Substitutions in a nanobody against antitoxin HicB

The target is antitoxin HicB from Chromatiales: MNVNCYIYQITWSPEDDAYLGRCVEFPALSWLASTPEEALLGIRQVIADVIADLEINAESIPEPVDKKHYCKAA

The starting nanobody, numbered sequentially along its chain: QVQLQESGGGLVQPGGSLRLSCIASGRTSSIATMGWFRQVPGKERTFVSGITVFSGSTYYVNSVKGRFTISRDRAKNTVYLQMNSLKPEDTAVYYCAAETYSEEGRYWGQGTQVTVSS

Here is the predicted structure of the unmutated complex.
Amino acid sequence: MNVNCYIYQITWSPEDDAYLGRCVEFPALSWLASTPEEALLGIRQVIADVIADLEINAESIPEPVDKKHYCKAA
Amino acid sequence: QVQLQESGGGLVQPGGSLRLSCIASGRTSSIATMGWFRQVPGKERTFVSGITVFSGSTYYVNSVKGRFTISRDRAKNTVYLQMNSLKPEDTAVYYCAAETYSEEGRYWGQGTQVTVSS
Repeated sequence: MNVNCYIYQITWSPEDDAYLGRCVEFPALSWLASTPEEALLGIRQVIADVIADLEINAESIPEPVDKKHYCKAA
Repeated sequence: QVQLQESGGGLVQPGGSLRLSCIASGRTSSIATMGWFRQVPGKERTFVSGITVFSGSTYYVNSVKGRFTISRDRAKNTVYLQMNSLKPEDTAVYYCAAETYSEEGRYWGQGTQVTVSS
């Protein structure tokens, strides 16, 4: 599992007065932070956390939608 | 399908402490994150602190770092906010929030009032 292969979006949220990190493959999840760098690190951490929980429960994990442009070859 | 209920608000003097609790019920197994927001009348609700449910990683906005501590008890489906060294500017309605990995949108509690006044 490589969370860096997912598509992340960082935007300013006027409603929350904070930067909002989101992930295309996990549309229900987000993370708020005071800087865009912290929002990116935070949403990645949320995704990693959720993947660990899904694996323990033997549930399916969303596949990255664009590995070619977002996934570094090994 | 997730219900959130806050408690623990009240009136406290500057420098005092309060501990907020938020109990989640309903379909709690898919909750990924929980957190606290606060709202002063006439202003937008603003983010205070968040926690990841599985690993317990935390985040705090700068205005509360070192004074507030978020934690959770997974067995009780409860998140806490320990608020120390309270200031008048911490006066607000505090809302618990949750996100699930299965449904878009943020679930909200009804709020609990915190008043910091001499």

All structures and binding changes here are computed predictions, not measurements.

1. Problem: Predict the outcome of G50N on complex formation with the target.

Solution: Complex formation is predicted to be favoured. In the binder's CDR2, G50 only grazes target W31, whereas asparagine packs against it, probably filling space that glycine leaves empty. Binder T52 also gains a hydrogen bond to target D49, while binder S57 eases away from target Q45. This variant becomes the current lead.

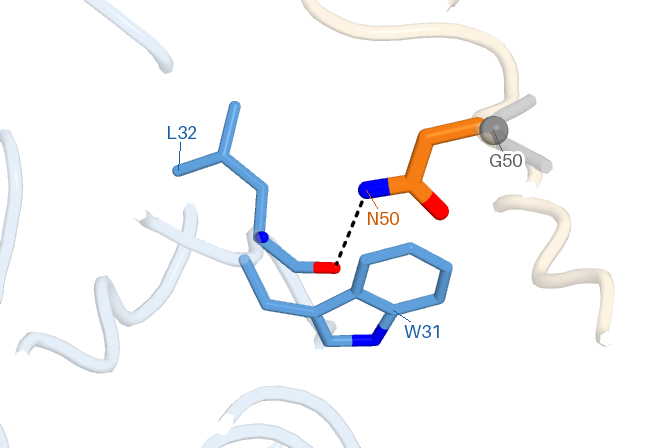
G50N beside target W31 and L32, with the old side chain gray, the new one orange and target residues blue. These views use one predicted model apiece and draw its polar contacts as dashes; the discussion ignores those that don't recur across predictions.

2. Problem: Does S55D/Y59R improve the binder's affinity for the target?

Solution: No, predicted affinity drops sharply. In CDR2, S55 hydrogen-bonds to target D49, while Y59 rests on target W31, A33 and E38 and hydrogen-bonds to S34 and E38. The variant has no reliable pose, so its contacts are unknown. Aspartate may be repelled by D49, but either substitution could be responsible.

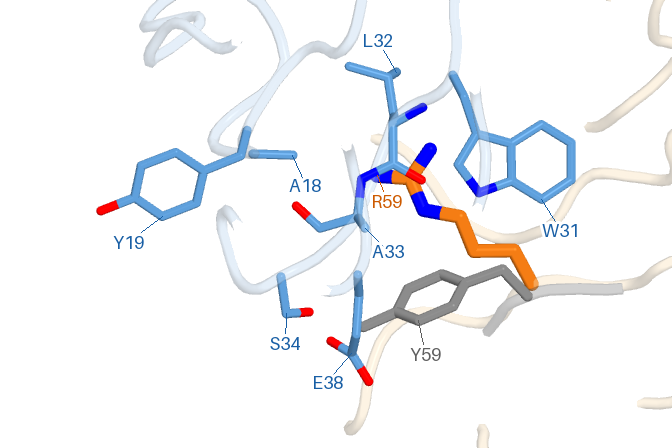
Y59R laid onto the earlier design's pose, near target W31, A33, S34 and E38.

3. Problem: Is Y59W/Y101L better, worse or the same as the current lead for binding?

Solution: Much worse, by prediction. Tryptophan at binder position 59 keeps only target W31 and loses the tyrosine's hydrogen bonds. In CDR3, Y101 covers target L29, V50 and L54, but the smaller leucine reaches only V50. Binder E104 also leaves target P27 and A28. Both loops lose contact, so the cost may be shared.

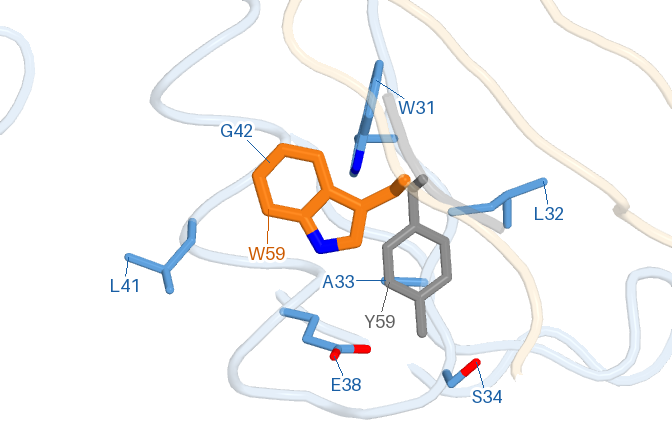
Y59W with target W31, A33, S34 and E38.

4. Problem: Tell me whether S55N/S57A affects how the binder binds the target.

Solution: It doesn't appear to in the model. In CDR2, N55 keeps the serine's hydrogen bonds to target D49 and adds some packing there, consistent with both side chains being neutral donors. Binder position 57 only brushes target W31 and Q45 as either serine or alanine. The current lead stays.

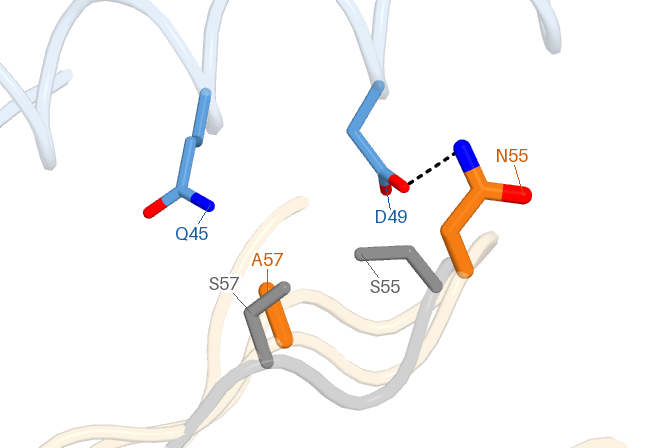
S55N/S57A beside target Q45 and D49.

5. Problem: Predict the outcome of T52M/Y101R on complex formation.

Solution: Complex formation is predicted to be favoured. In CDR2, M52 gives up the threonine's hydrogen bond to target D49 but keeps W31 and V46 and extends along the helix to G42 and Q45. In CDR3, R101 loses target L29, still packs on V50 and L54, and forms salt bridges with D53 and E59. Arginine's long stem and charged tip seem suited to a hydrophobic patch with an acidic rim, though either substitution could supply the gain. Both enter the current lead.

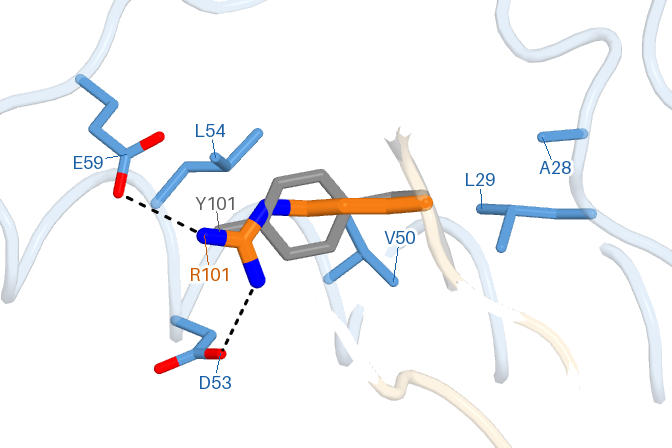
Y101R among target L29, V50, D53, L54 and E59.

6. Problem: Could you tell me whether N50G/M52I improves affinity?

Solution: No, predicted affinity falls steeply. Glycine at binder position 50 loses the packing on target W31 and a hydrogen bond that asparagine makes to the L32 backbone in the current lead. I52 retains target W31, Q45 and V46 but touches D49 instead of G42, and binder F54 loses its backbone hydrogen bond to D49. Branched isoleucine may fit this helix less well than flexible methionine.

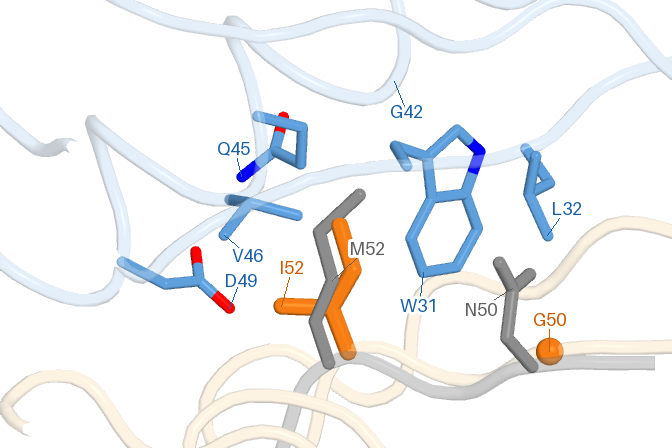
N50G/M52I with target W31, L32, G42, Q45, V46 and D49.

7. Problem: Is F54W/E104I better, worse or the same for binding?

Solution: About the same, by prediction. In CDR2, F54 lies along target D49, A52, D53 and I56, and tryptophan keeps all but A52, along with the backbone hydrogen bond to D49. In CDR3, I104 touches target P27 and A28 just as glutamate does. Neither reaches anything new, and neither is kept.

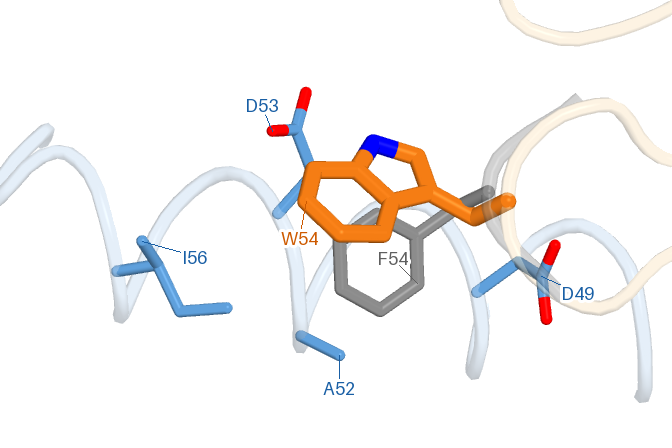
F54W against target D49, A52, D53 and I56.

8. Problem: Tell me whether N50G/E104P affects binding.

Solution: It doesn't appear to in the model. Binder G50 again gives up the packing on target W31 and the bond to L32, while binder P104 keeps target A28 but loses P27. Unless proline compensates, N50 seems dispensable in this background, which points to M52I as the likelier cause of the drop in variant 6. The current lead is unchanged.

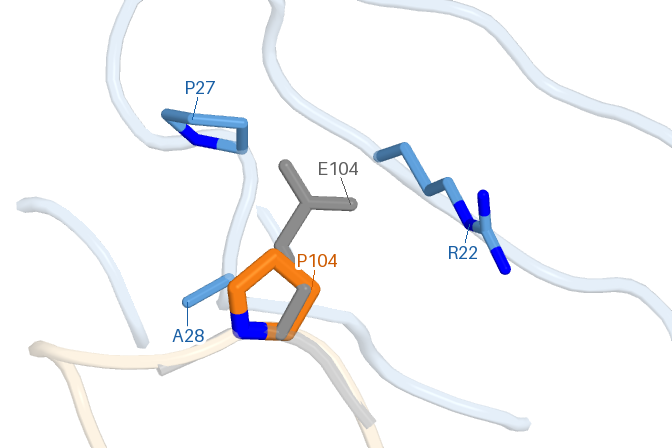
E104P near target R22, P27 and A28.

9. Problem: Predict the outcome of F54V on complex formation.

Solution: It is predicted to leave complex formation unaffected. The small valine in CDR2 packs only on target D49, losing A52, D53, I56 and the backbone hydrogen bond. The ring's broad contact with this helix apparently contributes little. The current lead retains F54.

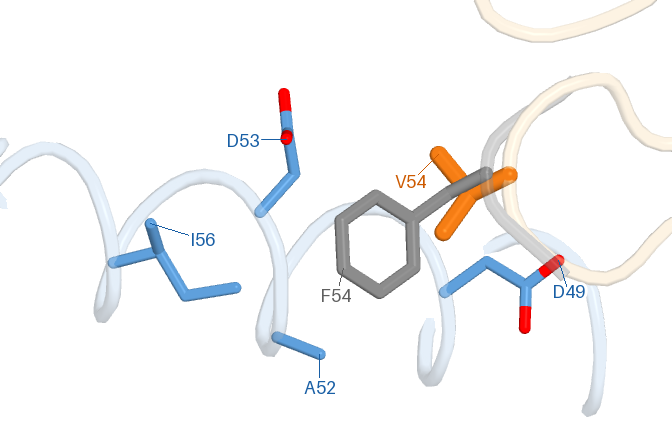
F54V beside target D49, A52, D53 and I56.

10. Problem: Does N50Y/R101F improve affinity for the target?

Solution: No, predicted affinity drops a long way. Binder Y50 packs on target W31 and L32 but lacks the hydrogen bond to the L32 backbone. Binder F101 regains target L29 but cannot form salt bridges with D53 and E59. Binder F54 also shifts toward target V50, away from A52 and I56. Lost charge pairing, crowding at binder position 50, or both could explain the result.

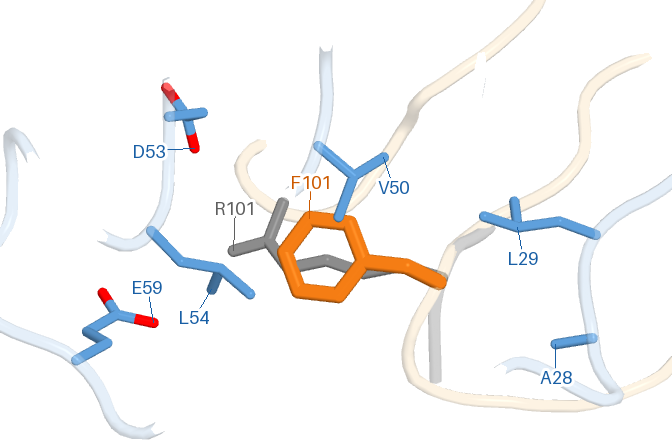
R101F among target L29, V50, D53, L54 and E59.

11. Problem: Can you tell me, is Y59Q/E99S better, worse or the same for binding?

Solution: Far worse, by prediction. Binder Q59 keeps the packing on target W31, A33 and E38 and a hydrogen bond to E38, but loses those to S34. In CDR3, E99 hydrogen-bonds to the side chain and backbone of target S30, whereas serine, probably too short, makes no lasting contact. Binder F54 loosens too. Losing the S30 anchor is a plausible cause, though it is not isolated here.

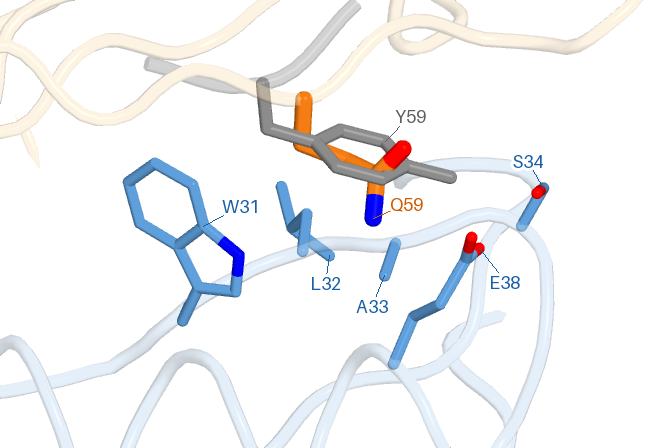
Y59Q with target W31, A33, S34 and E38.

12. Problem: Tell me whether F54H affects binding.

Solution: The prediction suggests it doesn't. Binder H54 packs on target D49 and D53 but loses A52, I56 and the backbone hydrogen bond, while binder Y59 adds packing on target S34. This CDR2 position seems indifferent to polarity as well as size, and the current lead stands.

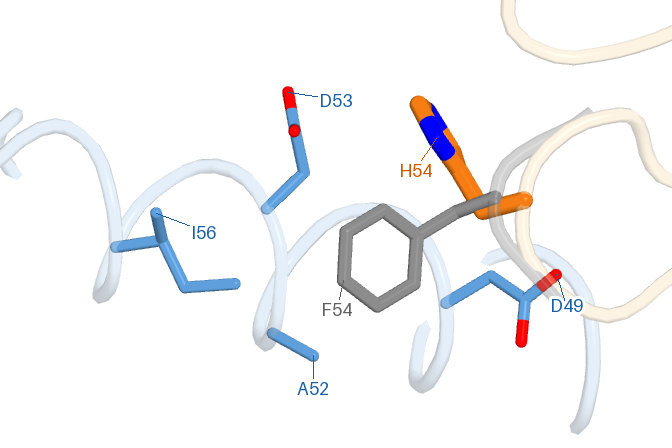
F54H beside target D49, A52, D53 and I56.

13. Problem: Predict the outcome of E104K on complex formation.

Solution: Complex formation is predicted to be essentially unaffected. Lysine in CDR3 rests on target P27 and A28 as glutamate does. These loop residues are uncharged, which may be why reversing the charge matters so little. The substitution is not carried forward.

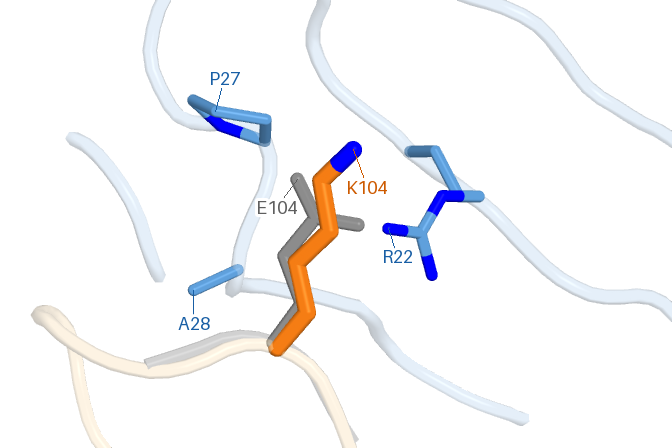
E104K near target R22, P27 and A28.

14. Problem: Could you tell me whether F54L/Y59D improves affinity?

Solution: Yes, predicted affinity improves. Binder L54 keeps only the packing on target D49 and D53. Binder D59 still touches target W31 and A33, but loses the tyrosine's hydrogen bonds and sits near the like-charged E38. In the framework, F47 gains packing and a backbone hydrogen bond with target D16, while E44 approaches the like-charged target E15. Binder R106 loses its salt bridge to D16. The local contacts do not explain the gain, though the new framework contact may contribute. Both substitutions join the current lead.

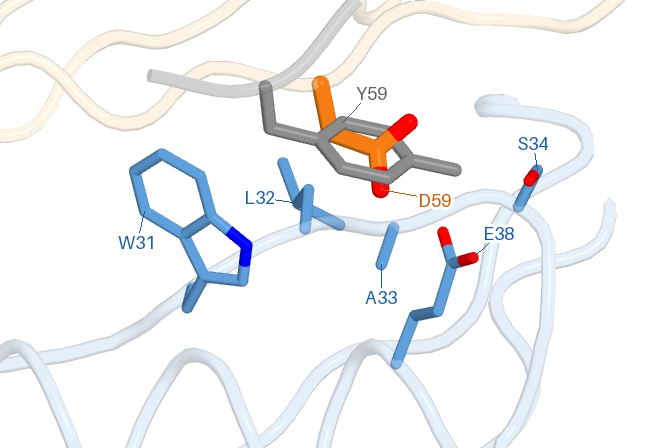
Y59D with target W31, A33, S34 and E38.

15. Problem: Is N50W/D59N better, worse or the same as the current lead for binding?

Solution: Much worse, by prediction. Binder W50 packs on target W31 without the hydrogen bond to the L32 backbone. Binder N59 makes such a bond instead and removes the like-charge pairing with target E38. Binder F47 stops packing on target D16, and binder R106 regains its salt bridge there. Since the changes at position 59 look benign, bulk at position 50 is the likelier problem, echoing variant 10.

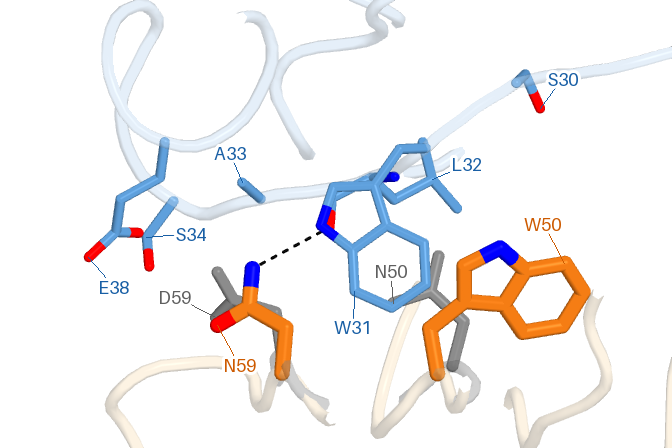
N50W/D59N near target W31, L32, A33 and E38.

16. Problem: Tell me whether D59P/E99Q affects binding.

Solution: It seems to: predicted binding weakens. Binder P59 loses target W31 and A33, and framework K65 loses a hydrogen bond it makes to target S34 in the current lead. Binder Q99 still bonds to target S30, but not to its backbone, and loses the glutamate's packing on L29. Proline may distort CDR2, or the amide may be a poorer acceptor than the carboxylate. Neither is kept.

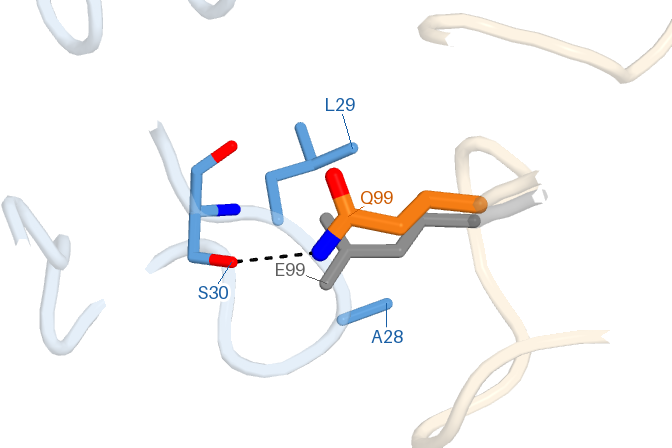
E99Q beside target A28, L29 and S30.

17. Problem: Predict the outcome of A32V/E99H on complex formation.

Solution: Complex formation is predicted to be disfavoured. In CDR1, A32 only skims target L29, V46 and V50, while valine packs on V50. Binder H99 lies against target L29 and S30 without the glutamate's hydrogen bonds. Binder S55 also loses its side-chain bond to target D49, and binder L54 and E104 shed some packing. Added packing apparently fails to make up for these losses, and the current lead stays.

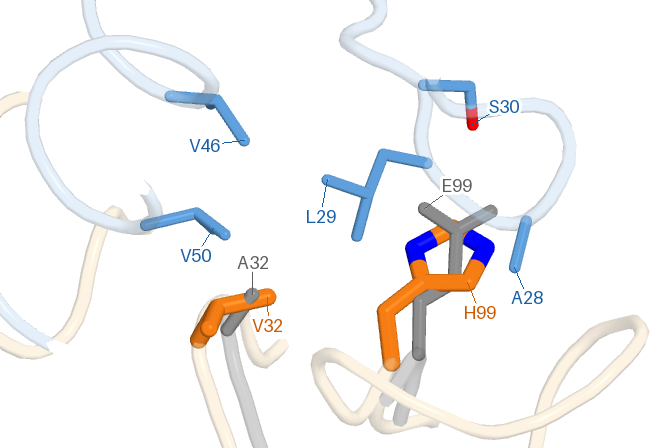
A32V/E99H with target L29, S30, V46 and V50.

The best design overall is variant 14, which carries G50N/T52M/F54L/Y59D/Y101R. It is predicted to bind far better than the starting nanobody, with a confidently modelled interface.

Its sequence: QVQLQESGGGLVQPGGSLRLSCIASGRTSSIATMGWFRQVPGKERTFVSNIMVLSGSTDYVNSVKGRFTISRDRAKNTVYLQMNSLKPEDTAVYYCAAETRSEEGRYWGQGTQVTVSS

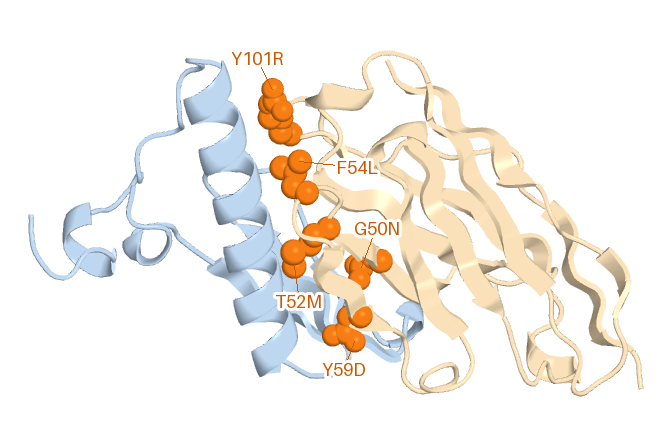
The final complex, with the target pale blue, the binder pale orange and side chains that differ from the start as orange spheres.

The predictions favour a binder that covers target W31, L32 and the neighbouring helix. Binder T33 and M52 pack on target W31 and V46, while framework F37 and F47 cover target L32, with F47 also reaching D16. Position 52 appears to suit long, flexible methionine, and position 50 a modest polar side chain such as asparagine.

Around this core, the predictions favour glutamate at binder position 99 to hydrogen-bond with target S30, a neutral donor at 55 facing target D49, and arginine at 101 to span target V50 and L54 and pair with D53 and E59. Binder positions 54 and 104 tolerate varied side chains, and 57 accepts alanine. Position 59 is less clear: tyrosine and aspartate both appear in leading designs, so the tyrosine's hydrogen bonds seem optional.

The predictions argue against large aromatics at binder position 50, isoleucine at 52, aspartate at 55, proline at 59, leucine or phenylalanine at 101, and replacing E99. Each of these is tested only alongside another substitution, so the individual blame remains an inference.